HypA is a bacterial metallochaperone that helps deliver nickel to maturing hydrogenases. The site bound here spans a helix near its N-terminus, a neighbouring strand and nearby loops.

Target sequence: MHESGLIQALIDTAEAEAATRRAQLVGIELRLGVLAGGSPAHLREHFEHECARRGLAGVELDIRAEPDYPGGIEITGLSLRPLAKSAP

Starting nanobody sequence: QVQLQESGGGLVQAGGSLRLSCTYSGQISIGTVIGWFRQAPGKERETVATIIVGYGITQYADAVKGRFTISRDNAKDTVYLEMNSLKPEDTAVYYCASTKLLGLPGDEINWGQGTQVTVSS

The predicted pose of the binder on its target:
């Protein structure tokens, strides 16, 4: 159950970045380091539950376990669909 | 840029306690991660504990769970590592570092200069 707060933080961070770039969030790539504490399967389960709770649809989660990464969990990439009227 | 300064290291007997401090300055966001890392002679640097500053979410290496506690004091812009039940194998230079929950290409971890912890038998 500790993972629910972490999943909220990850989604909040990803959505804030998408909003800053004036884009729709459609995917998140995660790196799991030595401190992550959970399995990819458990993390994905919590992610799916939180997306359902928020009414978020169409956000794909890609998880890579990297034991040589010295942190816990990092968002290594976002998939965004731009909403801007002009190209960046 | 986040600037970090560690303090609180020293020599302590096995079974003893120390508290390390990491004072930070500069731009901090809700996705900022501050952590403690350590490097013993001849070994690679390893992660000890992290905290996601804006959420207060903590994570610990297995070797220190139940013995070490990471915490923050936002009024003082300081993250602490309280180390209890210290063992000789905890001897290392301890570094404070900051990174972001969202990593971008070219992002670097901002490292402090380190503080020595020596645990004698």
């Amino acid at each position: 159950m500790h993972e629910s707060g972490l999943i909220q933080a990850l989604i909040d961070t990803a959505e804030a970045e998408a909003a800053t770039r004036r884009a729709q969030l459609v995917g998140i790539e995660l790196r799991l380091g030595v401190l992550a504490g959970g399995s990819p399967a458990h993390l994905r389960e919590h992610f799916e539950h939180e997306c359902a709770r928020r009414g978020l649809a169409g956000v794909e989660l890609d998880i890579r376990a990297e034991p040589d990464y010295p942190g816990g969990i990092e968002i290594t990439g976002l998939s965004l669909r731009p909403l801007a009227k002009s190209a960046p | 840029q986040v600037q970090l300064q560690e303090s609180g290291g020293g020599l302590v007997q096995a079974g003893g306690s120390l508290r390390l401090s990491c004072t930070y300055s500069g731009q901090i966001s809700i996705g900022t991660v501050i952590g403690w890392f350590r490097q013993a002679p001849g070994k690679e640097r390893e992660t000890v504990a992290t905290i996601i500053v804006g959420y207060g979410i903590t994570q610990y290496a297995d070797a220190v769970k139940g013995r070490f506690t990471i915490s923050r004091d936002n009024a003082k812009d300081t993250v602490y590592l309280e180390m209890n039940s210290l063992k000789p194998e905890d001897t290392a230079v301890y570094y404070c570092a900051s990174t972001k929950l969202l990593g971008l290409p070219g992002d670097e971890i901002n490292w402090g200069q380190g503080t020595q912890v020596t645990v004698s038998s």

Residues are numbered sequentially along each chain, without an antibody numbering scheme. Every structure and every change in binding described here is computed rather than measured. Each variant carries a substitution in the parent, meaning the best binder so far.

## Glycine 103 to arginine

The binder's Gly103, in the CDR3 loop, hydrogen bonds through its backbone to target Glu74 and Ile75. How does glycine 103 to arginine rate as a change to binding?

Prediction: Beneficial, most likely, and the variant becomes the parent. Arg103 keeps the backbone bond to Ile75 and lies against Glu74 in place of the earlier hydrogen bond. Its positive charge probably suits that acidic neighbour.

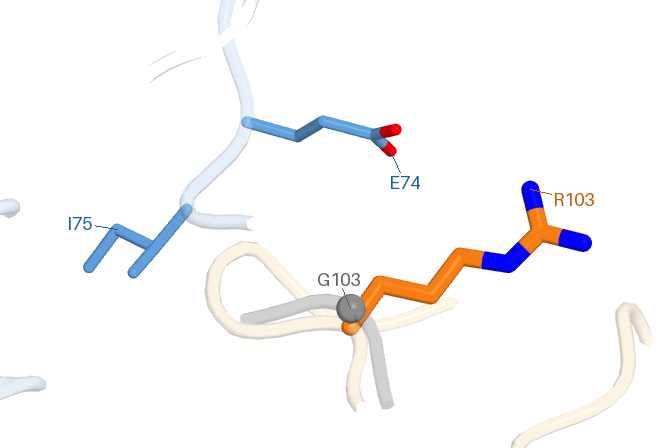
Glycine 103 to arginine, with the old residue in gray, the new side chain in orange and target Glu74 and Ile75 in blue. Here and below, any dashes link polar atoms that lie close in one sampled model; a bond that most other predictions lack is treated as absent in the text.

## Glycine 31 to phenylalanine

In the binder's CDR1, Gly31 only grazes target Thr13. With glycine 31 to phenylalanine, would the binder hold the target more firmly?

Prediction: No, about as firmly as before, so the parent stays. The ring rests on target Asp12, Thr13 and Ala16, and binder Arg103 gains a hydrogen bond to target Tyr69. Covering this partly polar patch with a hydrophobic ring may cost as much as it gains.

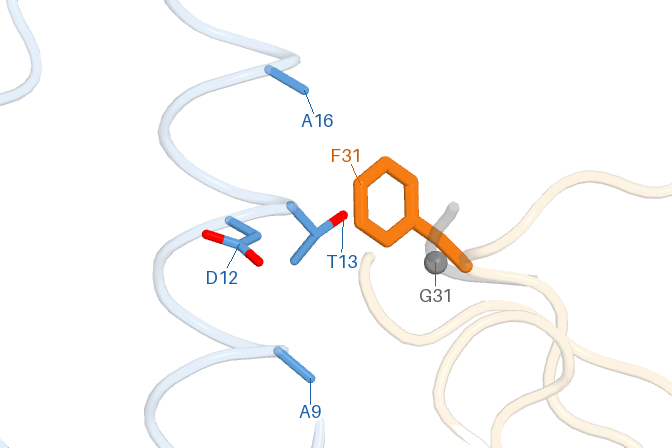
Glycine 31 to phenylalanine, beside target Ala9, Asp12, Thr13 and Ala16.

## Leucine 101 to proline

The binder's Leu101, in CDR3, sits against target Ala9 and Leu10, while its backbone hydrogen bonds to that of Ile75. Is it true that leucine 101 to proline leaves binding unaffected?

Prediction: No, binding drops, and leucine stays. The variant cannot be placed reliably on the target. Proline lacks an amide hydrogen and restricts the backbone, so it may disturb the pairing with the target's strand.

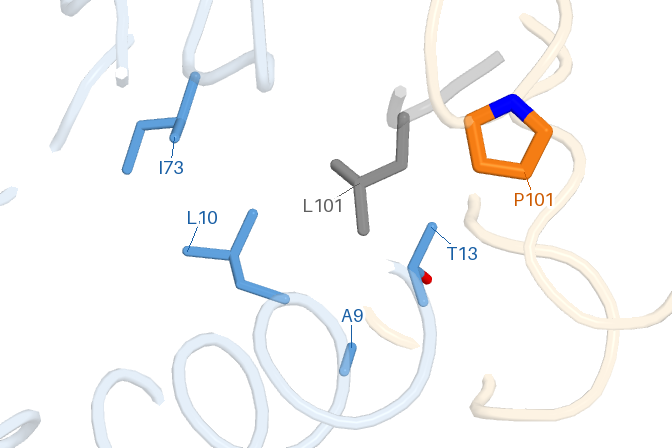
Leucine 101 to proline, overlaid on the parent's pose near target Ala9, Leu10, Thr13 and Ile73.

## Isoleucine 52 to serine

Ile52, in the binder's CDR2, makes only glancing contact with target Leu6. Does isoleucine 52 to serine compromise binding?

Prediction: Yes, severely, and the substitution is dropped. No dependable bound arrangement emerges, and so light a contact does not explain the loss. Isoleucine may support the shape of CDR2 in a way that small, polar serine cannot.

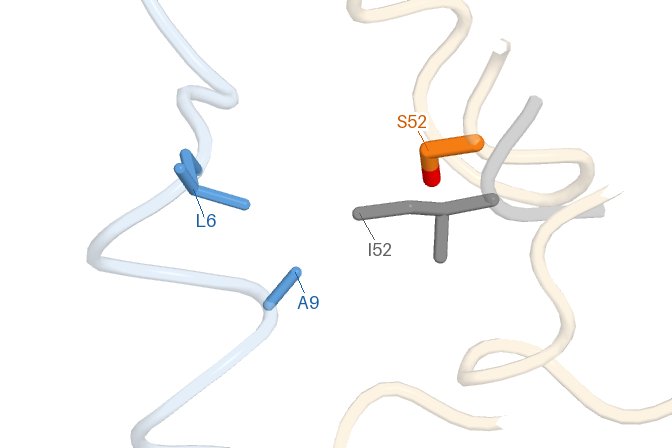
Isoleucine 52 to serine, beside target Leu6 and Ala9.

## Leucine 101 to tyrosine

Binder Leu101 links the target's helix, at Ala9 and Leu10, with its strand, at Ile75. How does leucine 101 to tyrosine rate for binding?

Prediction: Harmful, most likely, so the parent is unchanged. The new contacts are uncertain. A rigid ring tipped with a hydroxyl may fit poorly in the nonpolar space that leucine occupies.

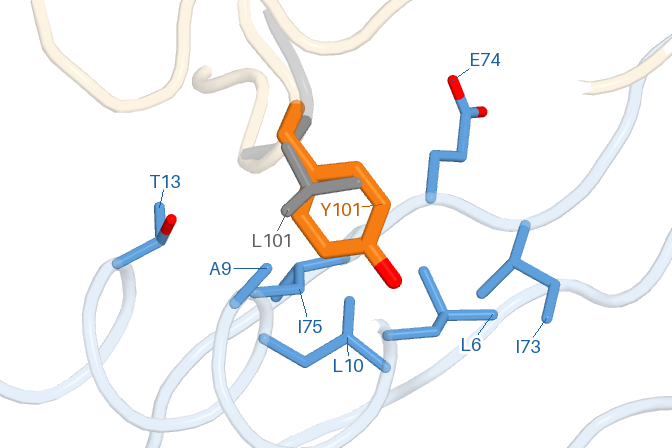
Leucine 101 to tyrosine, overlaid on the parent's pose near target Ala9, Leu10, Ile73 and Ile75.

## Glutamine 59 to phenylalanine

The binder's Gln59, in CDR2, brushes target Leu6, Leu35, Ala36, Gly72 and Ile73. Would glutamine 59 to phenylalanine give a firmer hold?

Prediction: Yes, far firmer, and this variant is the new parent. Phe59 settles against all of those residues, probably because a hydrophobic ring fills this nonpolar hollow better than an amide does. Elsewhere, binder Ile30 meets target Asp12, while binder Arg103 loses its backbone bond to Ile75.

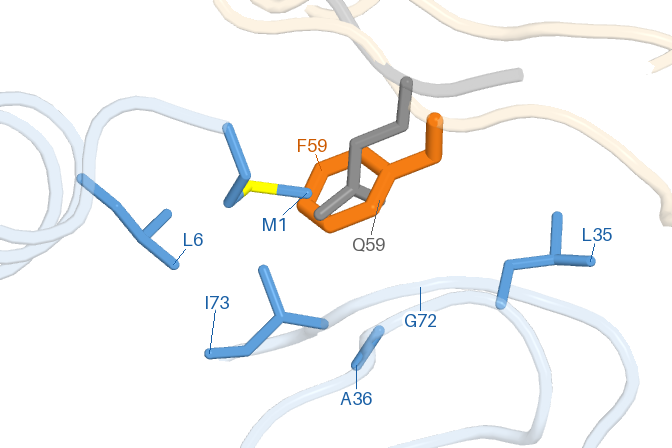
Glutamine 59 to phenylalanine, among target Leu6, Leu35, Ala36, Gly72 and Ile73.

## Tyrosine 55 to phenylalanine

Tyr55, in the binder's CDR2, lies on target Ala9 and Asp12 and hydrogen bonds to Asp12. Is binding unaffected by tyrosine 55 to phenylalanine?

Prediction: No, it falls sharply, and tyrosine is kept. The ring still touches Ala9 and Asp12, and binder Leu101 gains contact with target Ile73, but the hydrogen bond is gone. Since only the hydroxyl is removed, its bond to the acidic side chain appears important.

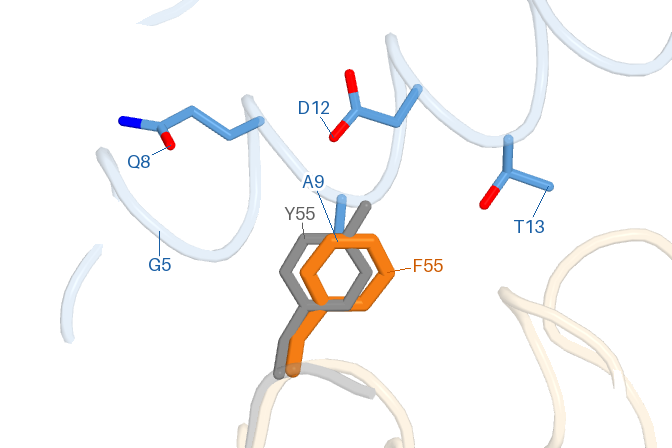
Tyrosine 55 to phenylalanine, beside target Gln8, Ala9 and Asp12.

## Phenylalanine 59 to leucine

Binder Phe59 occupies the hollow formed by target Leu6, Leu35, Ala36, Gly72 and Ile73. Does phenylalanine 59 to leucine compromise binding?

Prediction: Yes, binding is compromised, and Phe59 stays. Leucine keeps Leu35 and Gly72 and reaches target His2, but lets go of the rest. Binder Arg103 regains its contacts with target Glu74 and Ile75, while binder Leu104 leaves target Glu17. In this parent, less complete filling of the hollow seems to carry a cost.

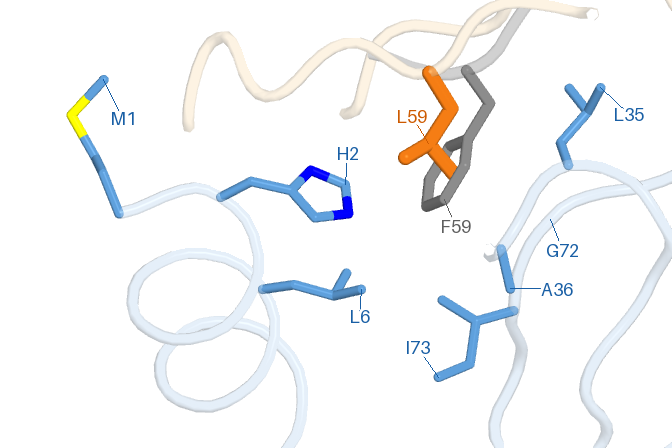
Phenylalanine 59 to leucine, among target His2, Leu6, Leu35, Ala36, Gly72 and Ile73.

## Leucine 101 to histidine

The binder's Leu101 rests on target Ala9 and Leu10 and pairs with the backbone of Ile75. With leucine 101 to histidine, would the binder hold on more firmly?

Prediction: No, much less firmly, and the variant is set aside. Its position on the target is unresolved. Histidine's polar ring plausibly lacks hydrogen-bond partners among these nonpolar side chains.

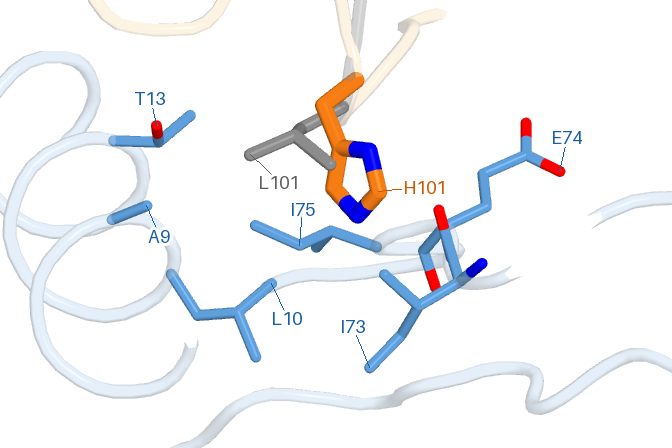
Leucine 101 to histidine, overlaid on the parent's pose near target Ala9, Leu10, Thr13 and Ile75.

## Phenylalanine 59 to histidine

The ring of binder Phe59 touches target Leu6, Leu35, Ala36, Gly72 and Ile73. How does phenylalanine 59 to histidine rate as a change to binding?

Prediction: Harmful, most likely, so the parent stands. His59 retains only Leu35 and Ala36. A ring alone appears insufficient, as this smaller, more polar one is a poorer match for the hydrophobic surroundings.

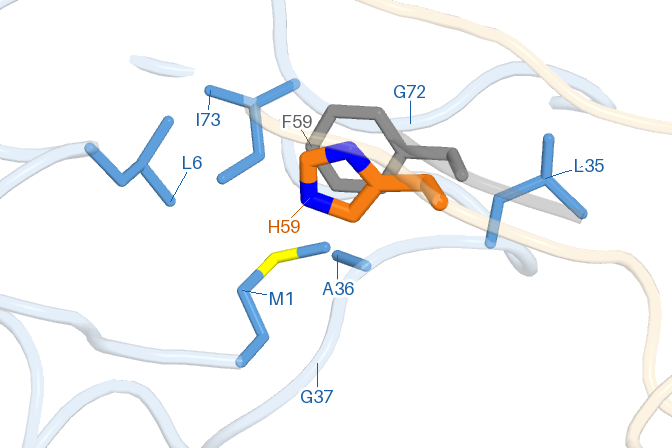
Phenylalanine 59 to histidine, among target Leu6, Leu35, Ala36, Gly72 and Ile73.

## Leucine 101 to arginine

Binder Leu101 meets target Ala9 and Leu10 beside its backbone bond to Ile75. Is it true that leucine 101 to arginine makes no difference to binding?

Prediction: No, binding drops steeply, and leucine remains. The model gives no trustworthy placement for this variant. Burying a long, charged side chain between helix and strand would probably be costly.

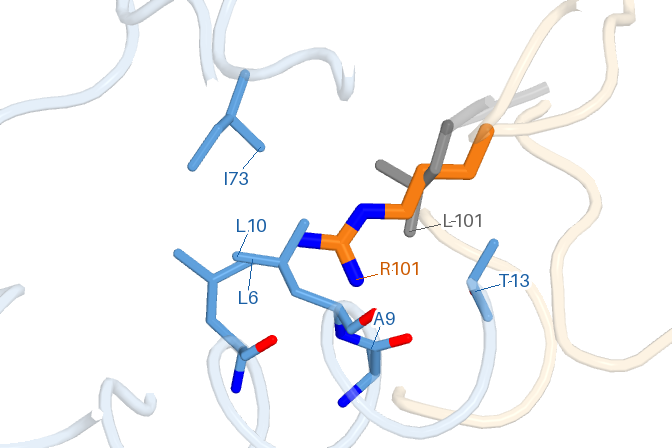
Leucine 101 to arginine, overlaid on the parent's pose near target Leu6, Ala9, Leu10 and Ile73.

## Isoleucine 57 to valine

Ile57, in the binder's CDR2, lies against Gly5 and Leu6 of the target's helix. Does isoleucine 57 to valine compromise binding?

Prediction: It doesn't; it strengthens it, and the variant becomes the parent. Val57 keeps the same contacts, and binder Ile52 now rests on target Ala9. Shortening the side chain by one carbon while keeping it nonpolar may let CDR2 sit more snugly on the helix.

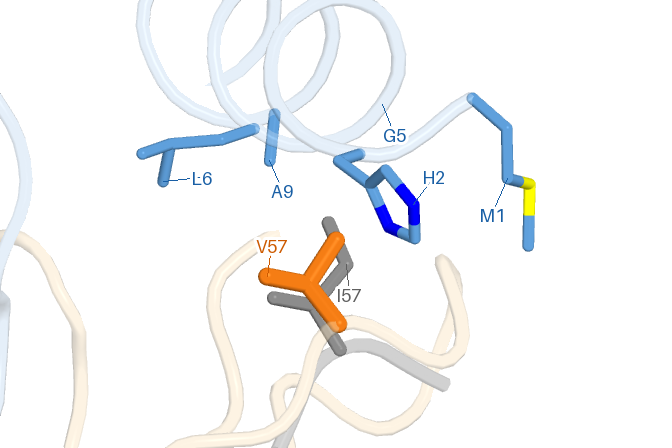
Isoleucine 57 to valine, beside target Gly5, Leu6 and Ala9.

## Threonine 58 to glycine

The binder's Thr58, also in CDR2, has no consistent contact with the target. How does threonine 58 to glycine rate for binding?

Prediction: Neutral, most likely, and threonine is retained. Glycine makes no lasting contact either. This side chain probably points away from the interface, although the residues on either side engage it.

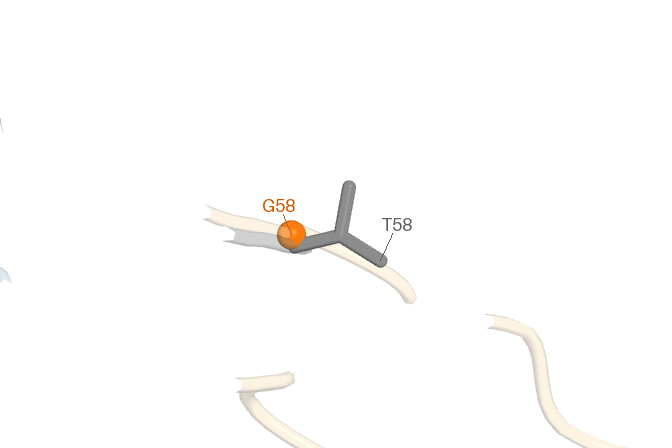
Threonine 58 to glycine, with no target residue near enough to be drawn.

## Leucine 101 to tyrosine, with Val57

In the parent carrying Val57, Leu101 still touches target Ala9 and Leu10 and bonds to Ile75. Would leucine 101 to tyrosine give a firmer hold in this setting?

Prediction: No, a far weaker one, so Leu101 stays. Again the variant has no well-defined placement. The change in CDR2 apparently does nothing to accommodate a bulky ring in CDR3.

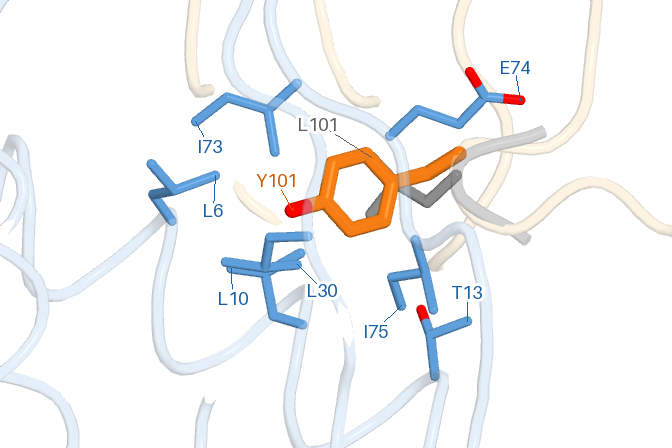
Leucine 101 to tyrosine, overlaid on the parent's pose near target Leu6, Leu10, Ile73 and Ile75.

## Valine 57 to threonine

Binder Val57 sits on target Gly5 and Leu6. Does valine 57 to threonine leave binding unaffected?

Prediction: No, binding drops greatly, and valine is kept. The resulting contacts cannot be read with confidence. Threonine has nearly the shape of valine, with a hydroxyl replacing a methyl, which points to polarity as the likely problem.

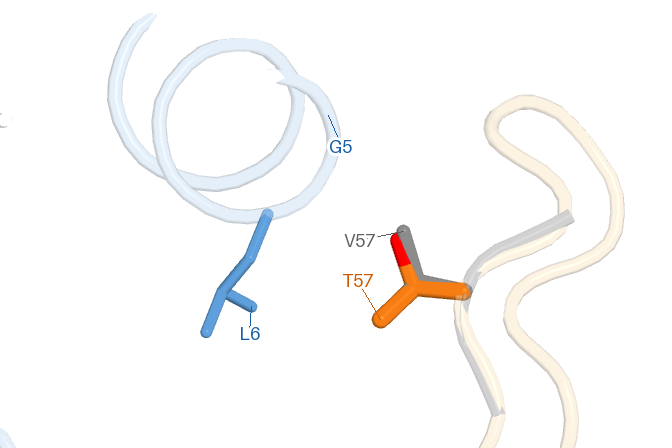
Valine 57 to threonine, overlaid on the parent's pose near target Gly5 and Leu6.

## Phenylalanine 59 to leucine, with Val57

With Val57 nearby, binder Phe59 still contacts target Leu6, Leu35, Ala36, Gly72 and Ile73. Does phenylalanine 59 to leucine compromise binding in this parent?

Prediction: No, binding is essentially intact, though the parent keeps Phe59. Leu59 touches Leu35, Gly72 and, this time, Ile73, while binder Leu102 gains target Thr13. The same substitution is harmful alongside Ile57, so valine may let a smaller hydrophobic residue seat better in the hollow.

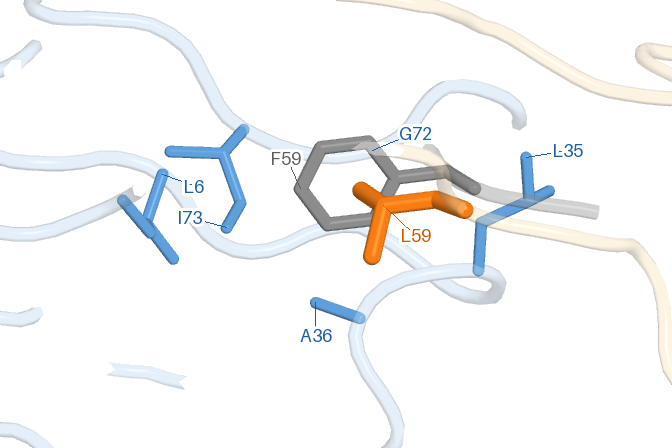
Phenylalanine 59 to leucine, among target Leu6, Leu35, Ala36, Gly72 and Ile73.

## Leucine 101 to valine

Binder Leu101 reaches target Ala9 and Leu10 while bonded to the backbone of Ile75. How does leucine 101 to valine rate as a change to binding?

Prediction: Harmful, most likely, and it is not carried forward. Val101 keeps the backbone bond and leans on Ile75, and binder Leu102 picks up target Thr13, but the contacts with Ala9 and Leu10 disappear. Valine seems too short to reach the helix.

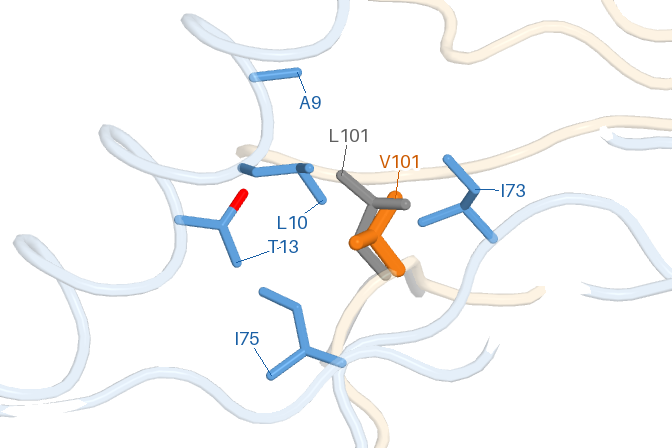
Leucine 101 to valine, beside target Ala9, Leu10, Thr13 and Ile75.

## Tyrosine 55 to phenylalanine, with Val57

Binder Tyr55 now lies along target Gln8, Ala9 and Asp12, still hydrogen bonded to Asp12. With tyrosine 55 to phenylalanine, would this parent hold on more firmly?

Prediction: No, far less firmly, and Tyr55 remains. This time no reliable bound structure is found. A large loss in both parents supports the inference that the hydroxyl anchors CDR2 to Asp12.

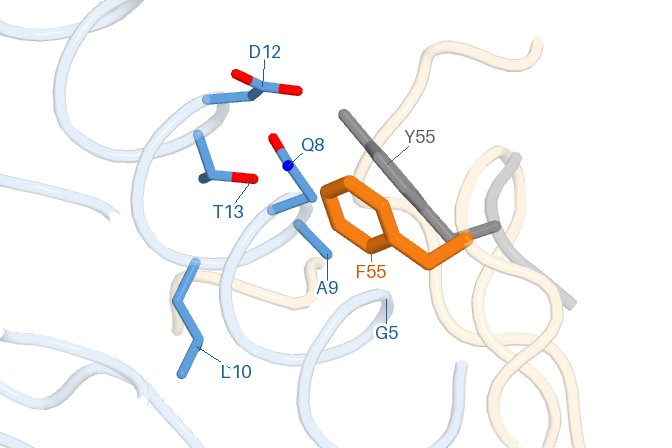
Tyrosine 55 to phenylalanine, overlaid on the parent's pose near target Gln8, Ala9 and Asp12.

## Leucine 102 to phenylalanine

Leu102, in the binder's CDR3, nestles against target Glu17, Ile75 and Leu78. Is it true that leucine 102 to phenylalanine leaves binding unaffected?

Prediction: No, binding falls markedly, and the parent stands. The ring keeps Ile75 but trades Glu17 and Leu78 for target Ala9, Leu10 and Ile73. Binder Arg103 gains a salt bridge with target Glu74, while binder Phe59 loses Gly72. The larger residue appears to shift the loop, moving onto the patch that Leu101 covers in the parent.

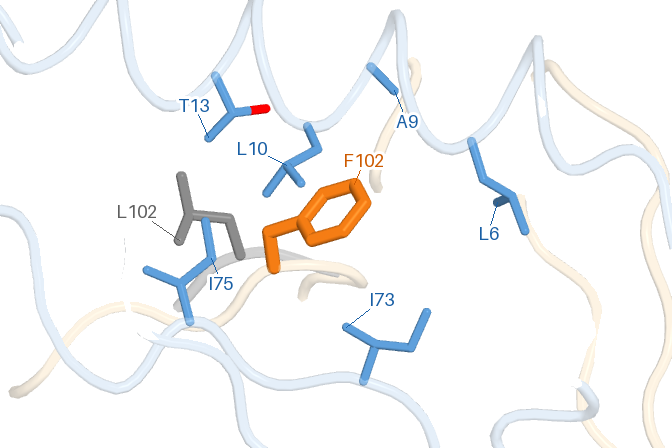
Leucine 102 to phenylalanine, with the parent overlaid on the variant's pose near target Ala9, Leu10, Ile73 and Ile75.

## The resulting design

The best design combines glycine 103 to arginine, glutamine 59 to phenylalanine and isoleucine 57 to valine. It is predicted to bind far better than the starting nanobody, with moderate confidence in the modelled interface.

Final sequence: QVQLQESGGGLVQAGGSLRLSCTYSGQISIGTVIGWFRQAPGKERETVATIIVGYGVTFYADAVKGRFTISRDNAKDTVYLEMNSLKPEDTAVYYCASTKLLRLPGDEINWGQGTQVTVSS

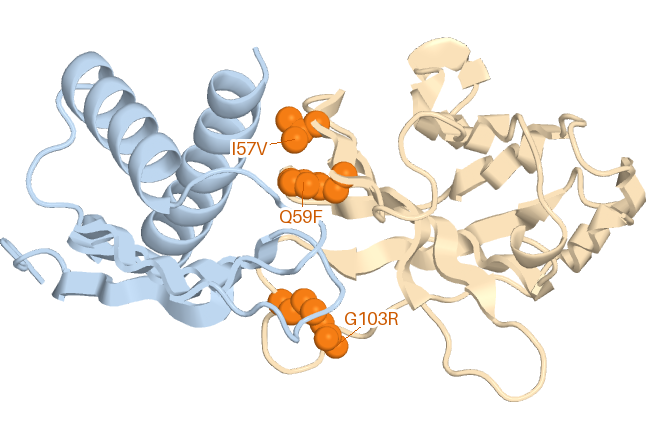
The whole final complex, with the target in pale blue, the binder in pale orange and the side chains of binder Val57, Phe59 and Arg103 as orange spheres.

## What does HypA want from a binder?

In CDR2, the predictions favor hydrophobic packing beside a polar anchor. Binder position 55 needs tyrosine, with its hydroxyl bonded to target Asp12. Position 57 does best with small, nonpolar valine against target Gly5 and Leu6. Position 59 favors phenylalanine in the hollow around target Leu35 and Ile73, with leucine comparable only alongside Val57. Binder Ile52 is worth keeping despite its modest contact.

In CDR3, they favor leucine at 101, reaching target Ala9 and Leu10 while pairing with the backbone of Ile75, and leucine at 102, against target Glu17, Ile75 and Leu78. Arginine is preferred to glycine at 103, although its contacts do not persist in the final model.

The predictions argue against polar replacements at 52, 57 and 59, removal of the hydroxyl at 55, a phenylalanine ring at 102, and proline or shorter, aromatic or charged residues at 101. Extra contact alone, as with phenylalanine at 31, brings no expected gain: side chains do best when both size and polarity match the patch of HypA they cover.